Interviewer: The target is transcription factor IIB, with this sequence: MFKNTFQSGFLSILYSIGSKPLQIWDKQVKNGHIKRITDGDIQSSVLEIMGTNVSTNFITCPADPQATLGIKLPFLVMIIKNLKKYFTFEVQVLDDKNVRRRFRASNYQSTTRVKPFICTMPMRLDEGWNQIQFNLSDFTRRAYGTNYIETLRVQIHANCRIRRIYFSDRLYSEEELPPEFKLFLPIQKTS

The starting design is a 64-residue minibinder: NRERILDAFLDLIAAIFEEIEASDEIYELDYKPFYYFRKFKRGGDEEEMRRVLSYFQREFERLR

Here is the predicted structure of the unmutated complex.
Amino acid sequence: MFKNTFQSGFLSILYSIGSKPLQIWDKQVKNGHIKRITDGDIQSSVLEIMGTNVSTNFITCPADPQATLGIKLPFLVMIIKNLKKYFTFEVQVLDDKNVRRRFRASNYQSTTRVKPFICTMPMRLDEGWNQIQFNLSDFTRRAYGTNYIETLRVQIHANCRIRRIYFSDRLYSEEELPPEFKLFLPIQKTS
Amino acid sequence: NRERILDAFLDLIAAIFEEIEASDEIYELDYKPFYYFRKFKRGGDEEEMRRVLSYFQREFERLR
């Protein structure tokens, strides 16, 4: 999808205020919903993914299951609201051994487990809105001893609210962010 | 009927999602059932749908 495009700075794959926030995504819902709503804390539109079962309620990018993103930028940043419910997401990457590796992060898992094709890890969210930052090159090296090449797919499951999902060439401070990437709510820094 | 077959695909997709940590071989089924679910949701012959569903159900049981 993006493999043959110039990639530097920022590459946004979801923005909740956009005219078609799920344009490059596909969605699946069973006993739940995916809809744009106004979030009371920021008084602005967000995408809500809700469901009784996280596994059957999700959005996935690219929409075509046979396609891949081809995003080489190594930082995945997600602006997600903690709804105090089970939440999980996955990112699938290609490494320099030509192996596809999945990273699954959830708030209901207490330990990291590394298997040949999937690494599952805990993710702790603060109350309210969170900025989740992943160095995909670092995770790939630490989990598999291999080098990150590109992101193939991003999949976000229930239960959350999403403001923006983007890739970047480095982590940017709040002052460095373009105005359209800035948030009304505080962004929690990794320490 | 079509609805029951499509519901069975969703149940399989959910089961794969939950079992993928238990078996490295289930990785081969990763997004494949979802691809066929999307295809058949747009249209498809019920006999073919049942055949494909049965194939993935057998593979899931073999690999888990």
């Amino acid at each position: 999808m993006f493999k043959n495009t110039f990639q530097s700075g920022f590459l946004s794959i979801l923005y909740s205020i956009g005219s078609k926030p799920l344009q490059i995504w596909d969605k699946q819902v069973k006993n739940g919903h995916i809809k744009r709503i106004t979030d009371g804390d920021i008084q602005s539109s967000v995408l809500e993914i809700m469901g009784t079962n996280v596994s059957t309620n999700f959005i996935t990018c690219p929409a075509d299951p046979q396609a891949t993103l081809g995003i080489k930028l190594p930082f995945l940043v997600m602006i997600i609201k903690n709804l105090k419910k089970y939440f999980t997401f996955e990112v699938q990457v290609l490494d320099d051994k030509n192996v596809r590796r999945r990273f699954r992060a959830s708030n209901y898992q207490s330990t990291t487990r590394v298997k040949p094709f999937i690494c599952t890890m805990p993710m702790r969210l603060d109350e309210g809105w969170n900025q989740i930052q992943f160095n995909l090159s670092d995770f790939t090296r630490r989990a598999y001893g291999t080098n990150y090449i590109e992101t193939l797919r991003v999949q976000i499951h229930a239960n959350c609210r999403i403001r923006r999902i983007y890739f970047s060439d480095r982590l940017y401070s709040e002052e460095e962010l373009p105005p359209e990437f800035k948030l009304f709510l505080p962004i929690q820094k990794t320490s | 009927n079509r609805e029951r077959i499509l519901d069975a695909f969703l149940d399989l997709i959910a089961a794969i999602f939950e079992e993928i940590e238990a078996s490295d071989e289930i990785y081969e089924l990763d997004y494949k059932p979802f691809y066929y679910f999307r295809k058949f949701k747009r249209g498809g012959d019920e006999e073919e749908m049942r055949r494909v569903l049965s194939y993935f159900q057998r593979e899931f049981e073999r690999l888990r």

How does it sit?

Designer: Two helices lie against the target's strands and loops. On the first, Leu10 and Asp11 meet target Lys30, while Phe17 rests against target Ser55, Arg104 and His157. On the second, Asp30 pairs with target Arg102, and Phe34 covers target Phe58 and Thr60. All structures and binding effects here are computed, not measured.

Interviewer: What happens with threonine in place of Phe17 and glutamine in place of Glu21?

Designer: The pair is predicted to impair binding. It removes the aromatic ring and the charge that pairs with target Arg113. Either loss could matter, and the design has no reliable pose to inspect.

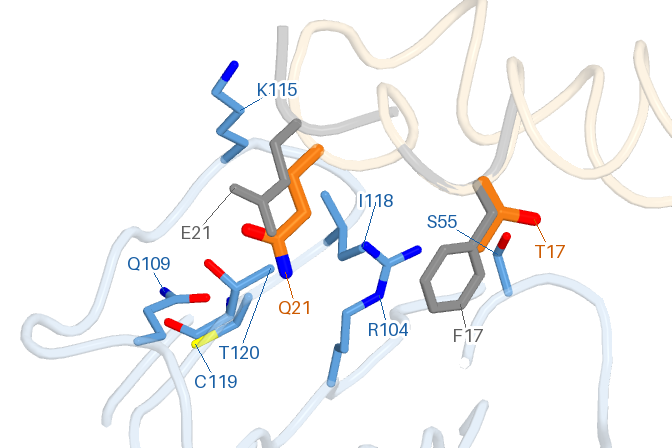
Thr17 and Gln21 overlaid on the earlier pose near target Arg104 and Lys115, with old side chains gray, new ones orange and target residues blue. Throughout, dashed lines are the polar contacts of just the one model drawn; the text goes by what most predictions agree on, which may be fewer bonds.

Interviewer: And asparagine in place of Tyr35?

Designer: Predicted binding is about the same. Tyrosine lies against target Pro65 and Gln66, whereas asparagine only grazes Pro65, so that packing seems dispensable. The starting design remains the incumbent, the best so far.

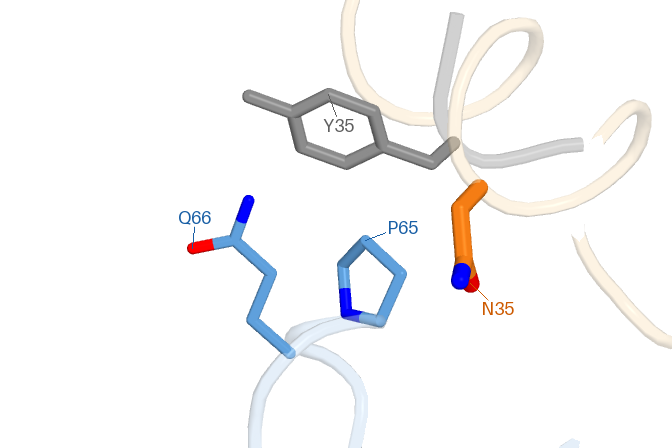
Asparagine in place of Tyr35, beside target Pro65 and Gln66.

Interviewer: What about aspartate in place of Phe17, with glutamate in place of Asp30?

Designer: This design is predicted to impair binding. A small acid probably cannot replace the ring's packing, but the side chain facing target Arg102 also lengthens, and no dependable pose separates the effects.

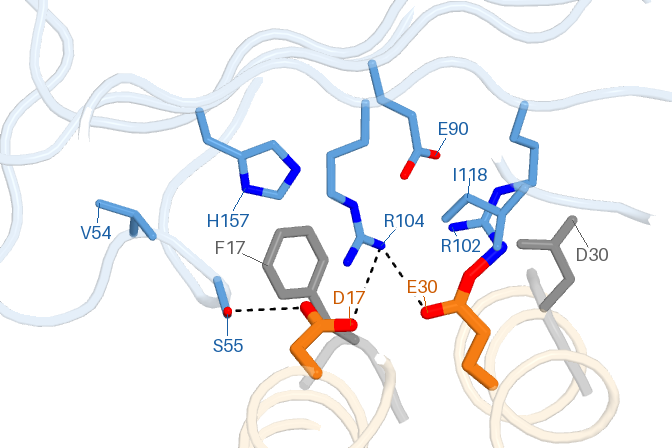
The Asp17 and Glu30 replacements, with target Arg102, Arg104 and His157.

Interviewer: Asparagine in place of Phe17, and leucine in place of Ile20?

Designer: Together they are predicted to impair binding, so the incumbent stands. Ile20 only brushes target Arg102, Arg104 and Ile118, making the lost ring the likelier cause, though the new contacts are uncertain.

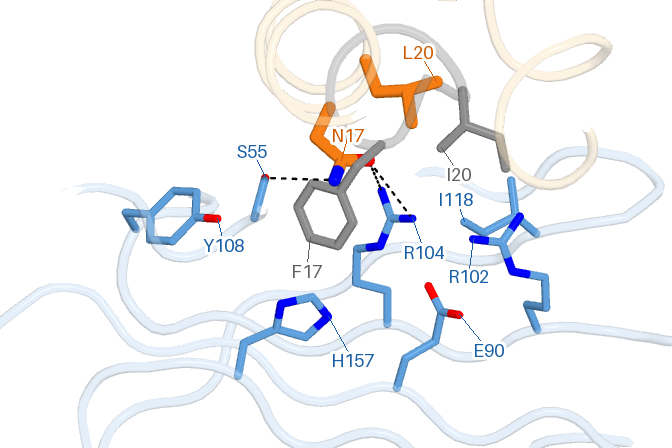
The Asn17 and Leu20 replacements, near target Ser55, Arg104 and Ile118.

Interviewer: How does glutamate in place of Asp30 fare alone?

Designer: It is predicted to improve binding and becomes the incumbent. The salt bridge to target Arg102 survives, though the packing against it goes. Elsewhere, binder Asp7, Glu18 and Arg38 gain polar contacts with target Lys30, Asn53 and the Pro62 backbone, respectively. The longer acid may let the helices settle differently. This also points to Asp17 as the problem in the earlier pair.

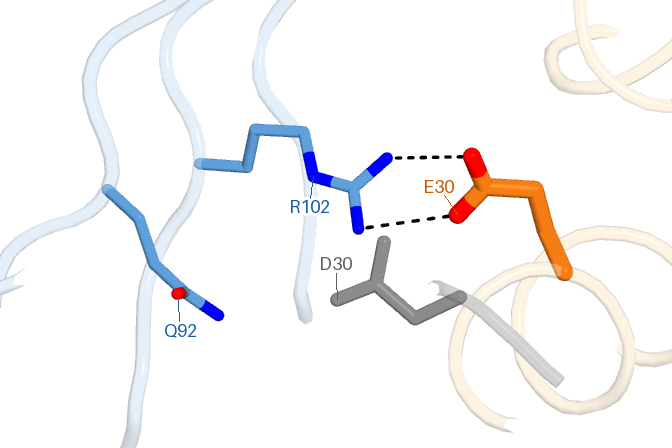
Glutamate in place of Asp30, with target Gln92 and Arg102.

Interviewer: What of tyrosine in place of Phe37 and methionine in place of Arg38?

Designer: They are predicted to improve binding greatly, and both carry forward. Tyr37 keeps the ring against target Gln28 and adds a hydrogen bond to it. Arg38 bonds to the target backbone at Pro62 and Ala63, but sits near the target's positive Arg153. Neutral Met38 nestles against target Asp26, Phe58 and Pro65, plausibly relieving repulsion. This design alone cannot divide the credit.

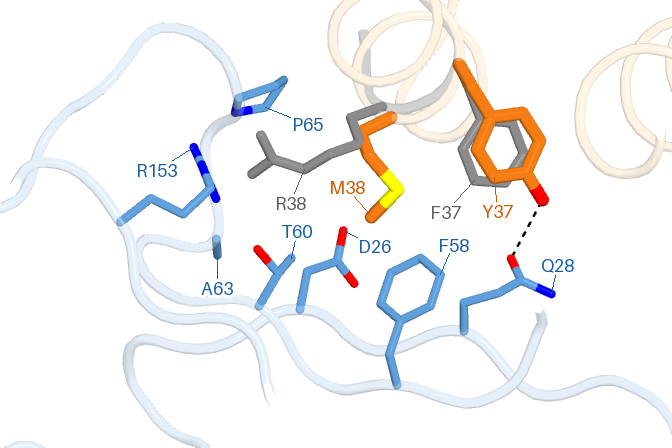
The Tyr37 and Met38 replacements, among target Gln28, Phe58, Pro65 and Arg153.

Interviewer: Lysine in place of Phe17, with tyrosine in place of Ser23?

Designer: That is predicted to impair binding severely. No trustworthy pose emerges, but lysine would trade ring packing for a positive charge near target Arg104. Changing Ser23, in the binder's loop, might also disturb its backbone hydrogen bond with target Lys115.

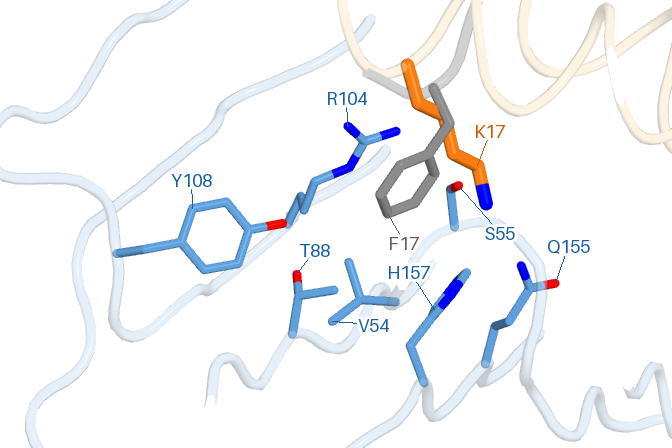
Lysine in place of Phe17, overlaid on the earlier pose near target Ser55, Arg104 and His157.

Interviewer: And leucine in place of Ala14, with threonine in place of Lys41?

Designer: These are predicted to impair binding sharply, leaving the incumbent unchanged. Ala14 lightly touches target Ser55 and Thr56, where leucine may not fit. Threonine is probably too short for Lys41's hydrogen bonds to target Gln28 and the Lys27 backbone. Without a settled pose, both explanations are tentative.

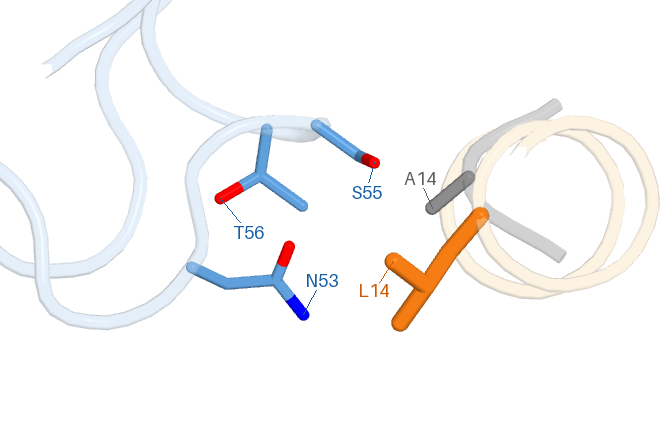
Leucine in place of Ala14, by target Asn53, Ser55 and Thr56.

Interviewer: What does alanine in place of Pro33 do?

Designer: It is predicted to improve binding and is kept. Neither residue steadily touches the target, so the effect looks indirect: proline strains helices, while alanine suits them. Binder Tyr27 gains packing against target Ile118 and Thr120, while Phe17 exchanges several contacts for one with target Val54.

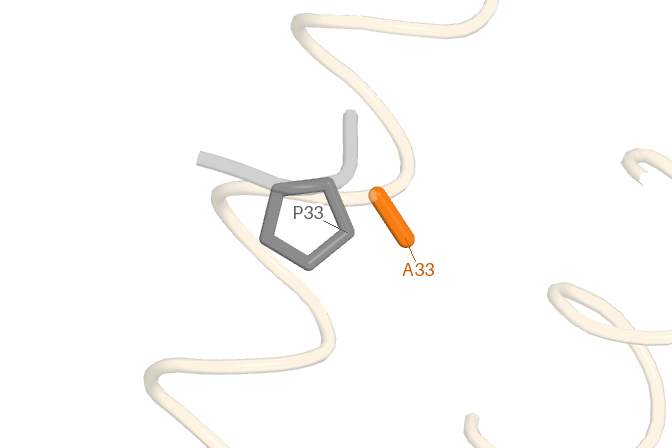
Alanine in place of Pro33, with no target residue close enough to draw.

Interviewer: Phenylalanine in place of Tyr27, and glutamate in place of Tyr31?

Designer: The combination is predicted to improve binding, giving a new incumbent. Tyr31 leans on target Gln92, Arg100 and Arg102, whereas Glu31 hydrogen-bonds to Gln92 and forms a salt bridge with Arg100. Phe27 loses a backbone hydrogen bond with target Arg102 but lies against that residue, Phe117 and Ile118. An acid seems suited to the basic patch and a plain ring to its oily neighbors, though their shares are unresolved.

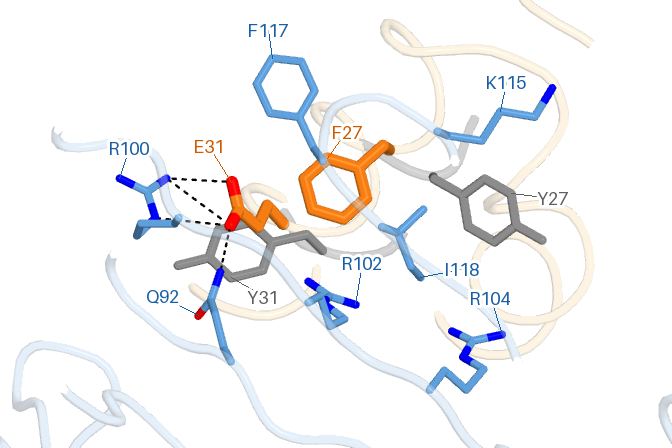
The Phe27 and Glu31 replacements, with target Gln92, Arg100, Phe117 and Ile118.

Interviewer: How about tryptophan in place of Phe34 and serine in place of Lys39?

Designer: They are predicted to impair binding heavily. Phe34 contacts target Phe58, Thr60 and Gln155, but tryptophan retains only Phe58, suggesting that the larger ring fits poorly. Serine loses just a glancing touch on target Pro65, although it may contribute.

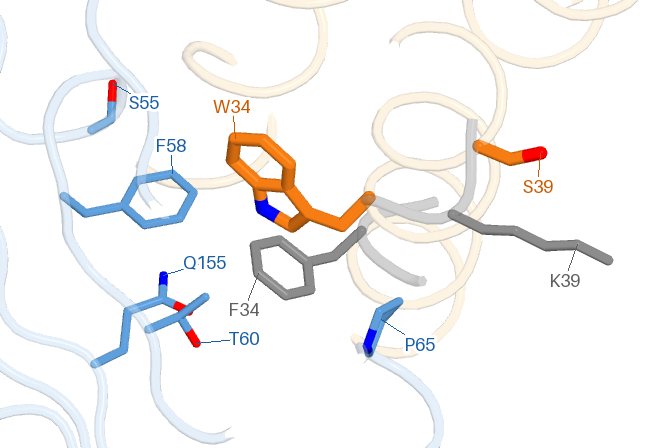
The Trp34 and Ser39 replacements, near target Phe58, Thr60, Pro65 and Gln155.

Interviewer: Histidine in place of Glu31?

Designer: This single replacement is predicted to impair binding greatly. Histidine hydrogen-bonds to target Arg100, but the salt bridge and the bond to target Gln92 disappear. Being mostly neutral, it probably cannot complement this patch as an acid does.

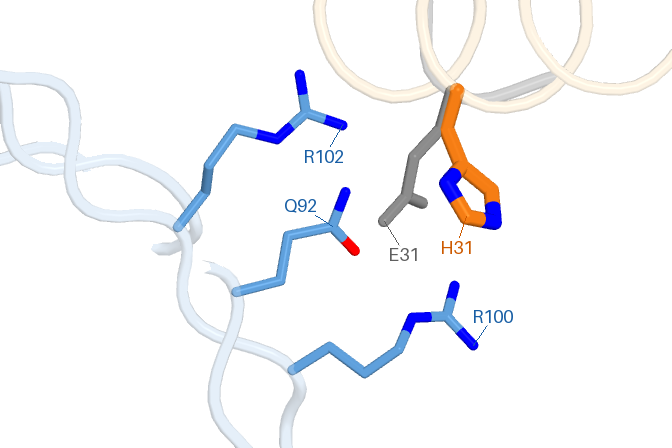
Histidine in place of Glu31, with target Gln92, Arg100 and Arg102.

Interviewer: And leucine in place of Lys39?

Designer: Predicted binding hardly moves, so lysine stays. Both side chains merely skim target Pro65. New contacts from binder Lys41 to target Asp26 and binder Arg42 to target Pro65 bring no evident benefit.

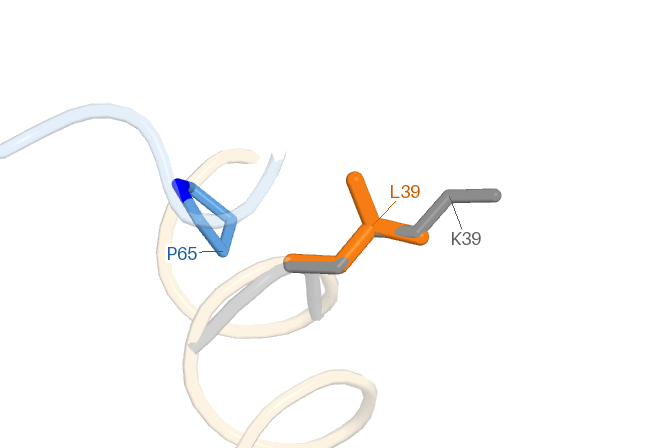
Leucine in place of Lys39, beside target Pro65.

Interviewer: What about phenylalanine in place of Tyr37?

Designer: Binding is predicted to stay much the same, and the incumbent keeps tyrosine. The ring still rests on target Gln28 without the hydrogen bond. That suggests Met38 supplies most of the earlier paired gain, though the surrounding design now differs.

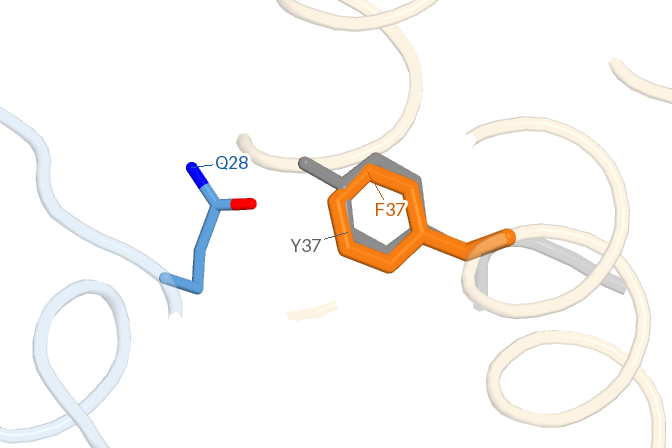
Phenylalanine in place of Tyr37, beside target Gln28.

Interviewer: Arginine in place of Leu10?

Designer: It is predicted to impair binding severely. Leucine fits against target Gln28, Lys30 and Thr56. Arginine loses the Thr56 contact and brings positive charge beside Lys30, whose salt bridge with binder Asp7 disappears. Repulsion is a likely cause.

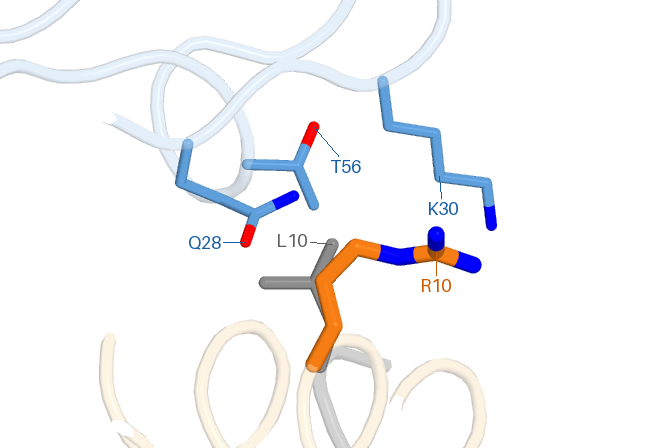
Arginine in place of Leu10, with target Gln28, Lys30 and Thr56.

Interviewer: Which design is best overall?

Designer: The one carrying Phe27, Glu30, Glu31, Ala33, Tyr37 and Met38. Its interface is modeled with confidence, and it is predicted to bind far better than the start. Its sequence is: NRERILDAFLDLIAAIFEEIEASDEIFELEEKAFYYYMKFKRGGDEEEMRRVLSYFQREFERLR

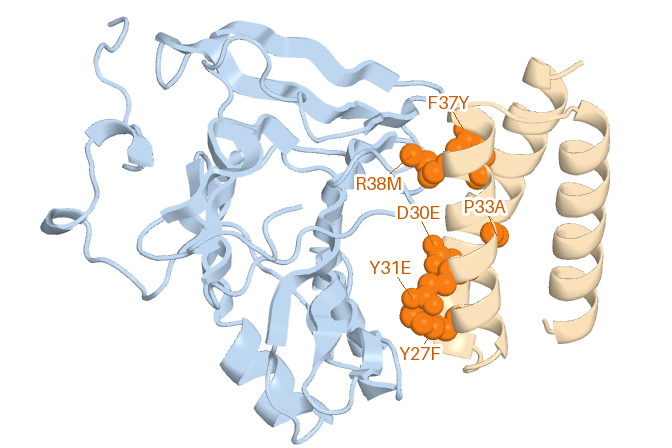
The final complex, with the target pale blue, the binder pale orange and side chains that differ from the start as orange spheres.

Interviewer: So what does this target want from a binder?

Designer: The predictions favor acids facing its basic residues: glutamates at binder positions 30 and 31 for target Arg102 and Arg100, with aspartates at 7 and 11 meeting target Lys30. They also favor hydrophobic packing from leucine at binder position 10, methionine at 38 and phenylalanines at 17, 27 and 34, although the evidence for all but the leucine comes from paired replacements. Alanine is preferred to proline at 33, within the helix, while 35, 37 and 39 tolerate the single replacements tried.

They argue against positive charge at binder position 10, and probably at 17 and 38, and against losing the acid at 31. More tentatively, they discourage extra bulk at 14 or 34 and a shorter side chain at 41.